Scientist: The target is a PIN domain nuclease from Cyanophyceae.

Target sequence: MGISYLIDTHILLWWLFDDPKLHTDCRDIIRNPDHRILVSSASAWEIATKFRMGKLPEAKQLVEQYSQILHQAKFIELAITTAHALRAGGLPIAAILLIA

Starting minibinder: NSTRTETYNVTYEDDGITVDEQIEVEVDEDDEDAEAVAHLKALRINAKIQKAISKVKKKNKKASKKDLKKLIEKEIKRVLKKAKKKLKNQ

The predicted pose of the binder on its target:
């Protein structure tokens, strides 16, 4: 069992869309098959909201097939319930934060 | 050792404009992640097309629907041609 990384919405989008803003160090982390890449449910909300506002037209397929695309990328969706957020003020599992 | 070709549809359907194009992505039959790689490549091409269409719409807000459709179709073909060339060089 390798290291778990929680990626933020910018990192997720840059990886999925091959955006050069994604640093090679982050790209190497996500590419490594021994790493578990976690994506918070908050990213789904952020992406869907920006798409509906017209600020993220490139995400049309992503919004329509979100869970399938994340699964195909081997990313693990992390649902953070209100109880998790309030109880410990943190993540339900140990993970390294990879943020933009 | 062998490869196969996976076909993916790139579709656009909005404002009375319908475009349905196919891309072919070569996958290595021996690679466990080959299908995932092909899906990611298809997603990236779709994203480029959607972004390009958005730009055409923003630059041509006063165009008739007929003229806009022609511009969008031309732009999609341009993006797909570039993407297909890139896939063949991998």

Colleague: Every structure and binding effect here is a computer prediction rather than a measurement.

Scientist: What happens with binder replacements E to F at position 21, Q to E at position 22 and N to K at position 46?

Colleague: Predicted binding is far weaker. Binder N46, in the first helix, rests against target Q61, while strand positions 21 and 22 make no lasting contact. The mutant cannot be placed reliably on the target, so the lysine is only a suspect.

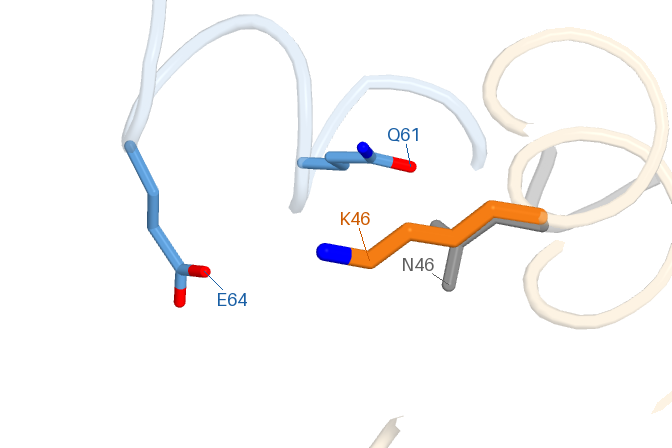
N to K at position 46 is overlaid on the parent's pose, with the old side chain gray, the new one orange, and target Q61 and E64 blue. In every panel, a dashed line is a polar contact in that particular model; the text follows the consensus of the predictions, so the two can differ.

Scientist: And L to S at position 43 with A to W at position 47?

Colleague: The calculation strongly disfavors them. On the first helix, binder L43 lies against target L16, F17, Q61 and I69, and A47 against F17 and E58. No dependable pose emerges. Serine may leave that largely hydrophobic patch uncovered, and tryptophan may not fit.

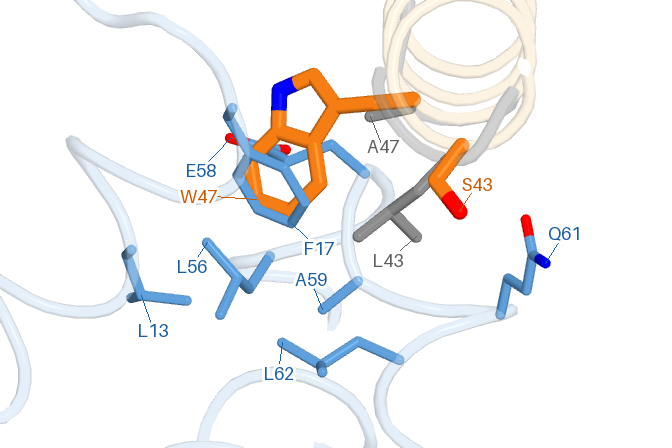
A to W at position 47 and L to S at position 43 are overlaid on the parent's pose near target F17, E58 and Q61.

Scientist: How about N to E at position 46, V to T at position 79 and N to K at position 89?

Colleague: That mutant is inferior by the score. Binder E46 touches target Q61 as the asparagine does, and the other two positions, in the second helix, stay off the interface. The contacts don't explain the decline.

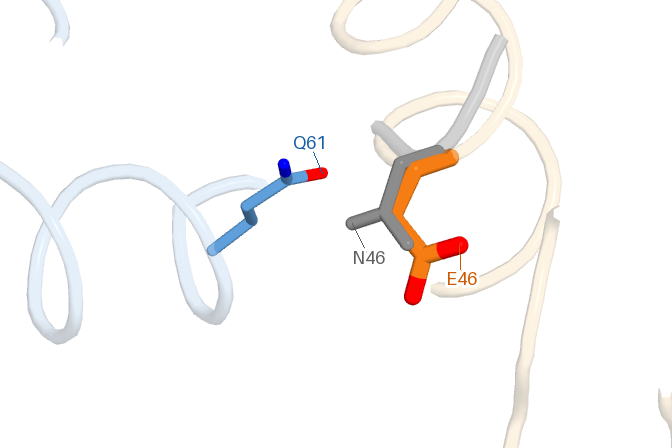
N to E at position 46 is shown beside target Q61.

Scientist: What about D to E at position 33 with A to Q at position 47?

Colleague: They are expected to hurt greatly. Binder D33, in a loop, only grazes target K74, and its replacement keeps the charge. Glutamine adds length where A47 meets target F17 and E58, so crowding seems likelier, though the mutant has no trustworthy pose.

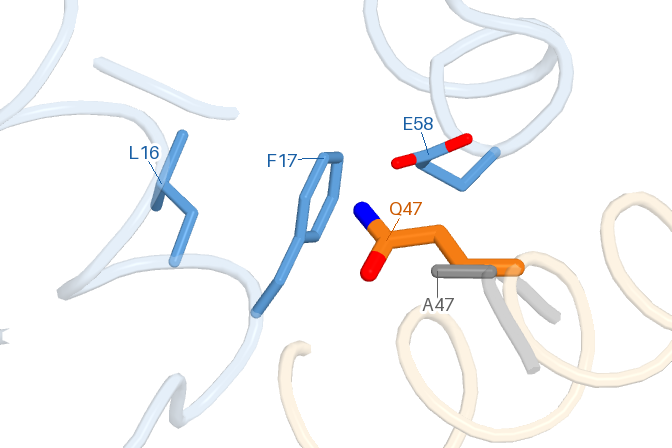
A to Q at position 47 is overlaid on the parent's pose near target L16, F17 and E58.

Scientist: Take A to P at position 36, L to N at position 43 and S to D at position 54.

Colleague: Predicted binding is much weaker, and the placement is uncertain. Proline could disturb the binder's helix near target Q72, asparagine puts a polar group against the hydrophobic patch, and aspartate adds charge where binder S54 meets target P57. Their effects can't be separated.

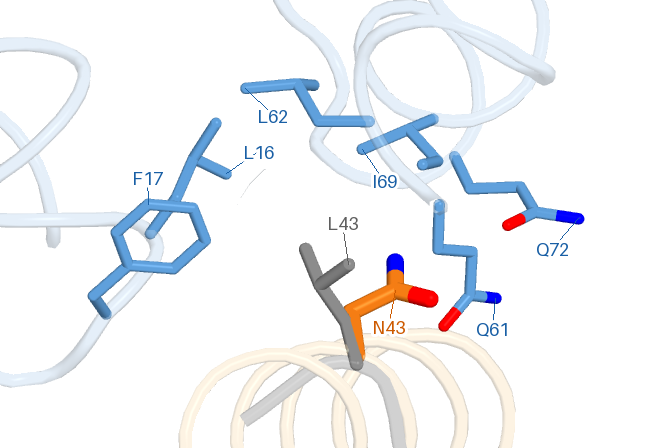
L to N at position 43 is overlaid on the parent's pose among target L16, F17, L62 and I69.

Scientist: What does L to F at position 43 do alone?

Colleague: It is favored by the calculation, and this mutant becomes the parent sequence. Binder F43 keeps all the leucine's partners and also reaches target L62, suggesting that the larger ring fills the hydrophobic patch better. Next door, binder R44 gains a salt bridge to target D18.

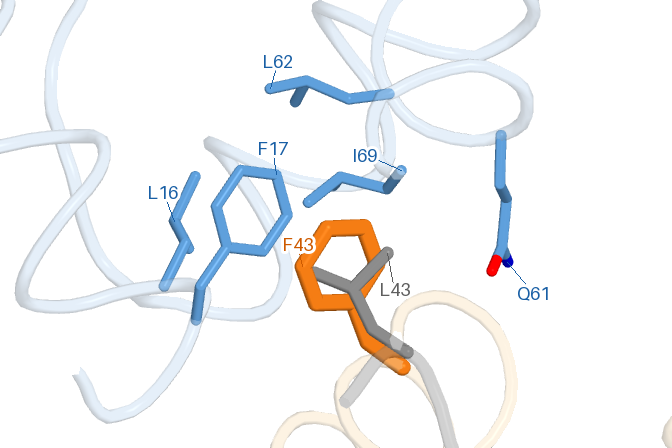
L to F at position 43 is shown with target L16, F17, Q61, L62 and I69.

Scientist: And H to F at position 39 with K to R at position 41?

Colleague: The score is about level, so the parent sequence stays. Binder F39, in the first helix, extends the histidine's contact with target Q72 to Q68 and I69, while position 41 stays off the target. Binder R44 gains packing against target L16 but loses its salt bridge, and binder L40 leaves target W15 and L16. Gains and losses may cancel.

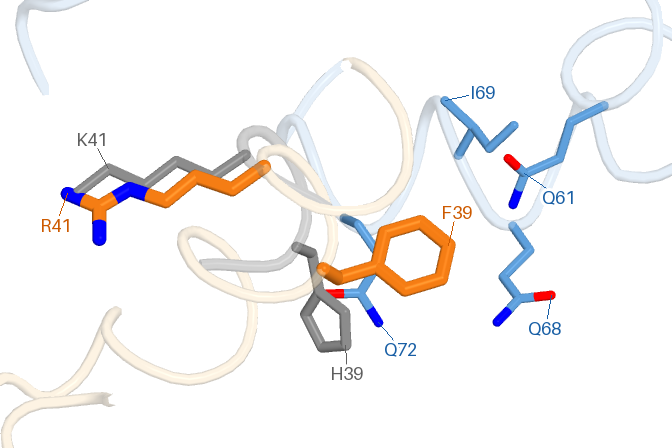
H to F at position 39 and K to R at position 41 appear with target Q68, I69 and Q72.

Scientist: What of A to M at position 36, R to D at position 44 and K to R at position 51?

Colleague: This mutant is far inferior by the score, with no reliable pose. In the parent sequence, A36 touches target K74 and K51 touches target E58. Binder R44 hydrogen-bonds to the backbone of target W15 and L16 and pairs with D18. Aspartate cannot donate those bonds and would probably repel D18, making it the leading suspect.

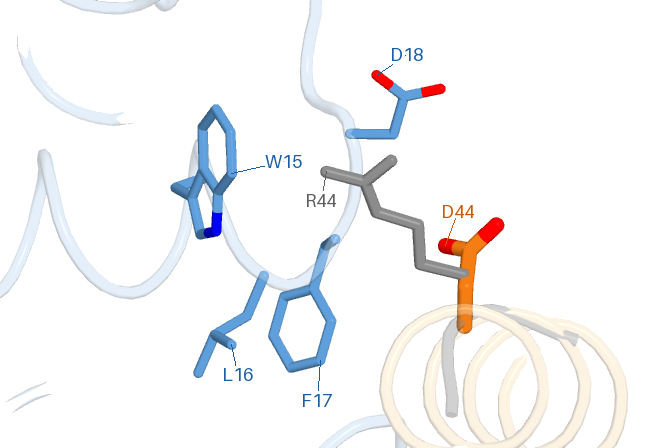
R to D at position 44 is overlaid on the parent's pose near target W15, L16, F17 and D18.

Scientist: How does A to R at position 47 fare by itself?

Colleague: It is heavily disfavored by the calculation. The arginine still touches target F17 and hydrogen-bonds to its backbone, and binder E32 gains a backbone hydrogen bond to target K74. But position 47 loses target E58, and binder Q50, K51 and S54 lose target K60, E58 and P57, respectively. The long side chain seems to prop that end of the helix away.

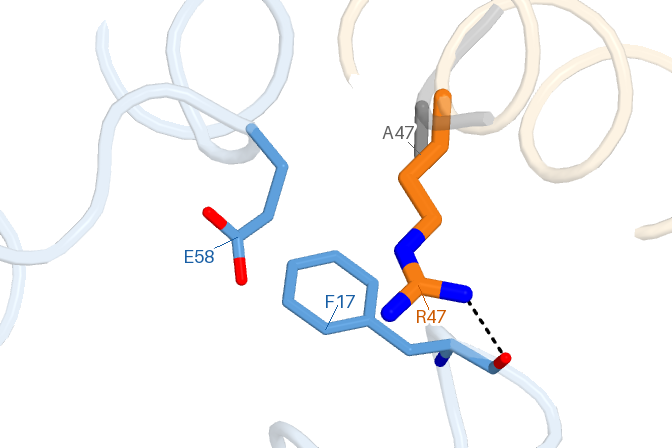
A to R at position 47 is shown with target F17 and E58.

Scientist: And V to F at position 10 with V to I at position 37?

Colleague: Predicted binding is stronger, and both enter the parent sequence. Neither position, in the first strand and first helix respectively, holds a steady target contact before or after. Binder L40 even loses target L16, and R44 its salt bridge. The contacts offer no explanation, though better packing within the binder is conceivable.

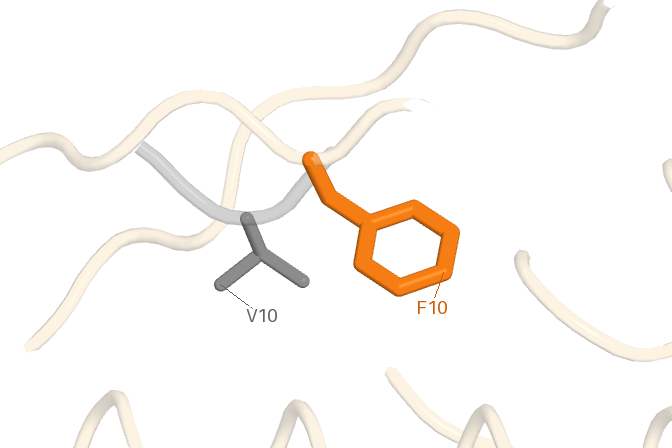
V to F at position 10 is shown, with no target residue close enough to draw.

Scientist: Consider D to H at position 33, H to N at position 39 and Q to M at position 50.

Colleague: Together they are expected to hurt. In the current parent sequence, D33 forms a salt bridge with target K74, which histidine gives up. Binder N39 and M50 still touch target Q72 and K60, respectively, so the lost charge pair is a plausible cause.

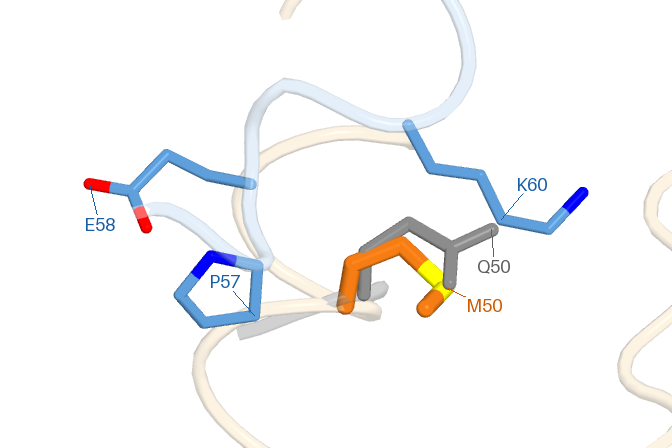
Q to M at position 50 appears with target P57, E58 and K60.

Scientist: What about A to G at position 36, R to L at position 44 and N to E at position 46?

Colleague: Predicted binding is far weaker. Binder L44 stays against target F17 and D18 but loses the hydrogen bonds to the W15 and L16 backbone. Binder E46 touches target Q61 without the hydrogen bond that N46 now makes. Glycine still skims target Q72 but may loosen the helix. All three could contribute.

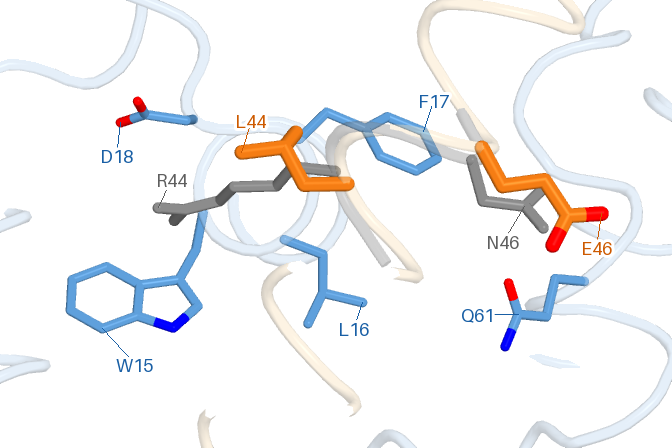
R to L at position 44 and N to E at position 46 appear with target W15, L16, D18 and Q61.

Scientist: And A to L at position 36 with N to L at position 46?

Colleague: The calculation disfavors this pair sharply and finds no convincing pose. Leucine cannot reproduce binder N46's hydrogen bond to target Q61, and it may be too bulky where A36 brushes target Q72.

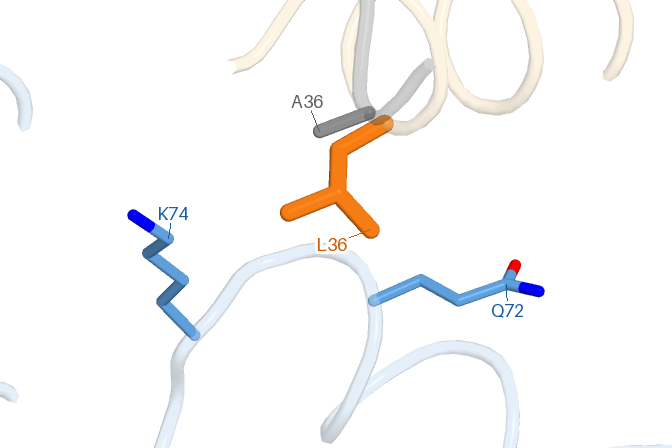
A to L at position 36 is shown near target Q72 and K74.

Scientist: What comes of D to W at position 33 with F to L at position 43?

Colleague: The mutant is much inferior by the score. Binder W33 leans on target P33 and K74 in place of the salt bridge, and L43 no longer reaches target L62. Binder L40 regains target L16, apparently too little compensation. This agrees with the earlier preference for phenylalanine.

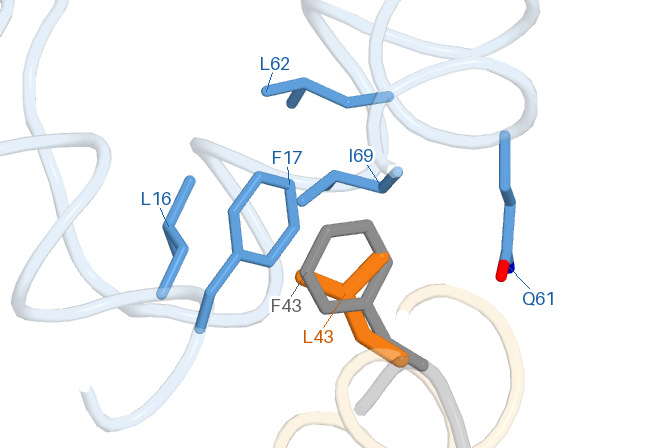
F to L at position 43 appears among target L16, F17, Q61, L62 and I69.

Scientist: How about A to Y at position 36, F to D at position 43 and A to I at position 47?

Colleague: They are expected to hurt badly, and no clear binding mode remains. Aspartate would put a charge where binder F43 covers the target's hydrophobic patch, while bulky groups replacing both alanines could crowd target Q72 and F17.

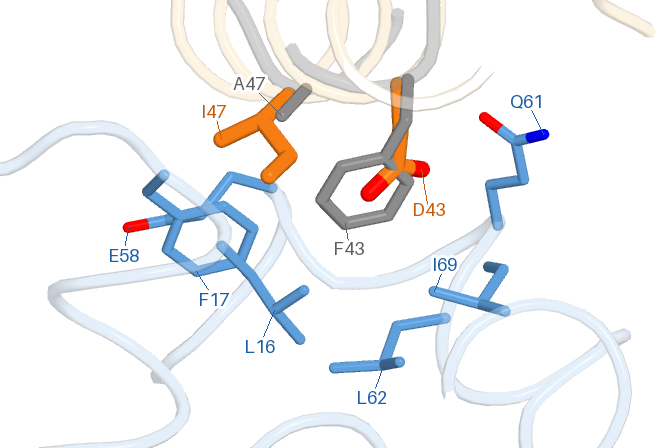
F to D at position 43 and A to I at position 47 are overlaid on the parent's pose near target L16, F17, E58 and L62.

Scientist: And F to L at position 43, A to N at position 47 and S to F at position 54?

Colleague: Predicted binding is much weaker. The mutant removes the ring that reaches target L62 and enlarges the small residues facing target F17 and P57. Poorer fit along the helix is a reasonable guess, but its pose is too uncertain to tell.

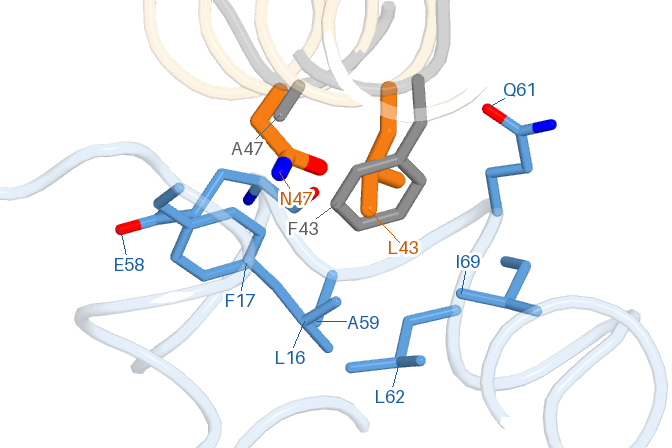
F to L at position 43 and A to N at position 47 are overlaid on the parent's pose near target F17, E58, L62 and I69.

Scientist: What happens with A to S at position 36, H to F at position 39 and R to K at position 78?

Colleague: This mutant is superior by the score and becomes the parent sequence. Binder S36 hydrogen-bonds to target Q72, which alanine only brushes. Binder F39 adds target Q68 and I69 to its Q72 contact, and binder L40 settles against target Q72 and A73. Position 78, in the second helix, stays clear. The gain probably arises around Q72, but no replacement is isolated, and F39 also appears in the earlier level mutant.

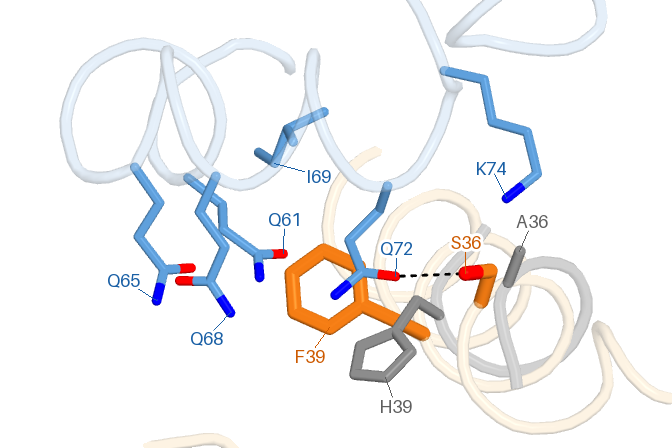
H to F at position 39 and A to S at position 36 appear with target Q68, I69, Q72 and K74.

Scientist: And Q to Y at position 50 with S to A at position 54?

Colleague: Predicted binding is essentially unchanged, so neither is kept. Binder position 50 still meets target K60, and position 54 target P57, suggesting some tolerance at this edge of the interface.

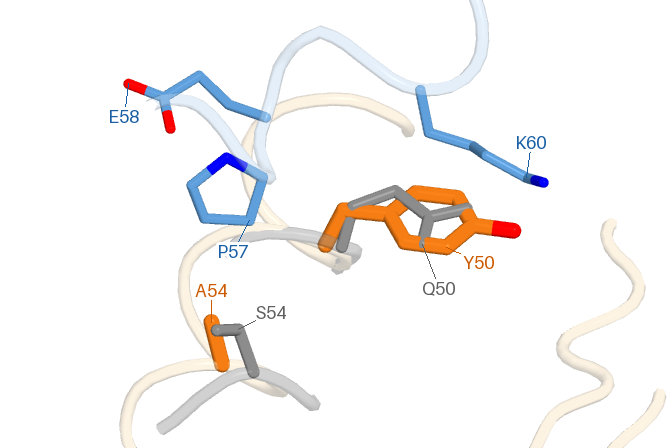
Q to Y at position 50 and S to A at position 54 appear with target P57, E58 and K60.

Scientist: Which design comes out best overall?

Colleague: It carries V to F at position 10, A to S at position 36, V to I at position 37, H to F at position 39, L to F at position 43 and R to K at position 78. It is far superior to the start by the score, and its interface is predicted with confidence.

Its sequence: NSTRTETYNFTYEDDGITVDEQIEVEVDEDDEDAESIAFLKAFRINAKIQKAISKVKKKNKKASKKDLKKLIEKEIKKVLKKAKKKLKNQ

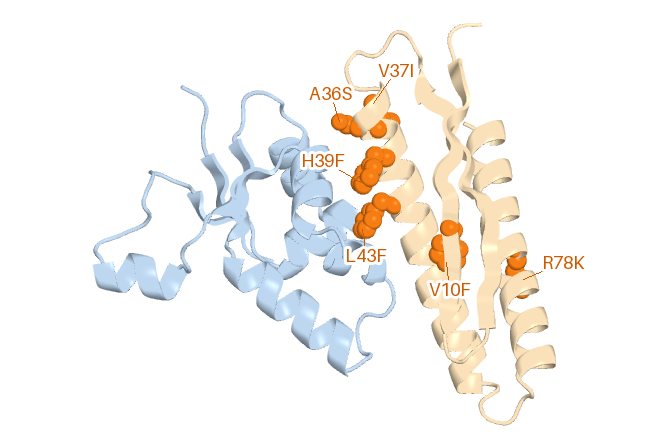
The whole complex shows the target in pale blue and the binder in pale orange, with side chains that differ from the start as orange spheres.

Scientist: So what does this target want from a binder?

Colleague: The predictions favor a helix with a large hydrophobic residue at position 43, phenylalanine over leucine, covering target L16, F17, L62 and I69. They favor alanine at position 47, against target F17 and E58. Every mutant with something larger there is strongly disfavored, although only arginine is tested alone.

The other preferences rest on combined replacements: arginine at 44 to hydrogen-bond to the target's W15 and L16 backbone, asparagine at 46 beside target Q61, and aspartate at 33 opposite target K74. Around target Q72, a small polar serine at 36 accompanies an aromatic ring at 39, with L40 alongside. Binder Q50, K51 and S54 meet target K60, E58 and P57, with some latitude at 50 and 54. Binder F10 and I37 are favored as a pair, despite lying off the interface.

The predictions argue against polar or charged residues at 43, bulk at 36 or 47, and giving up the hydrogen-bond donors at 44 or the asparagine at 46.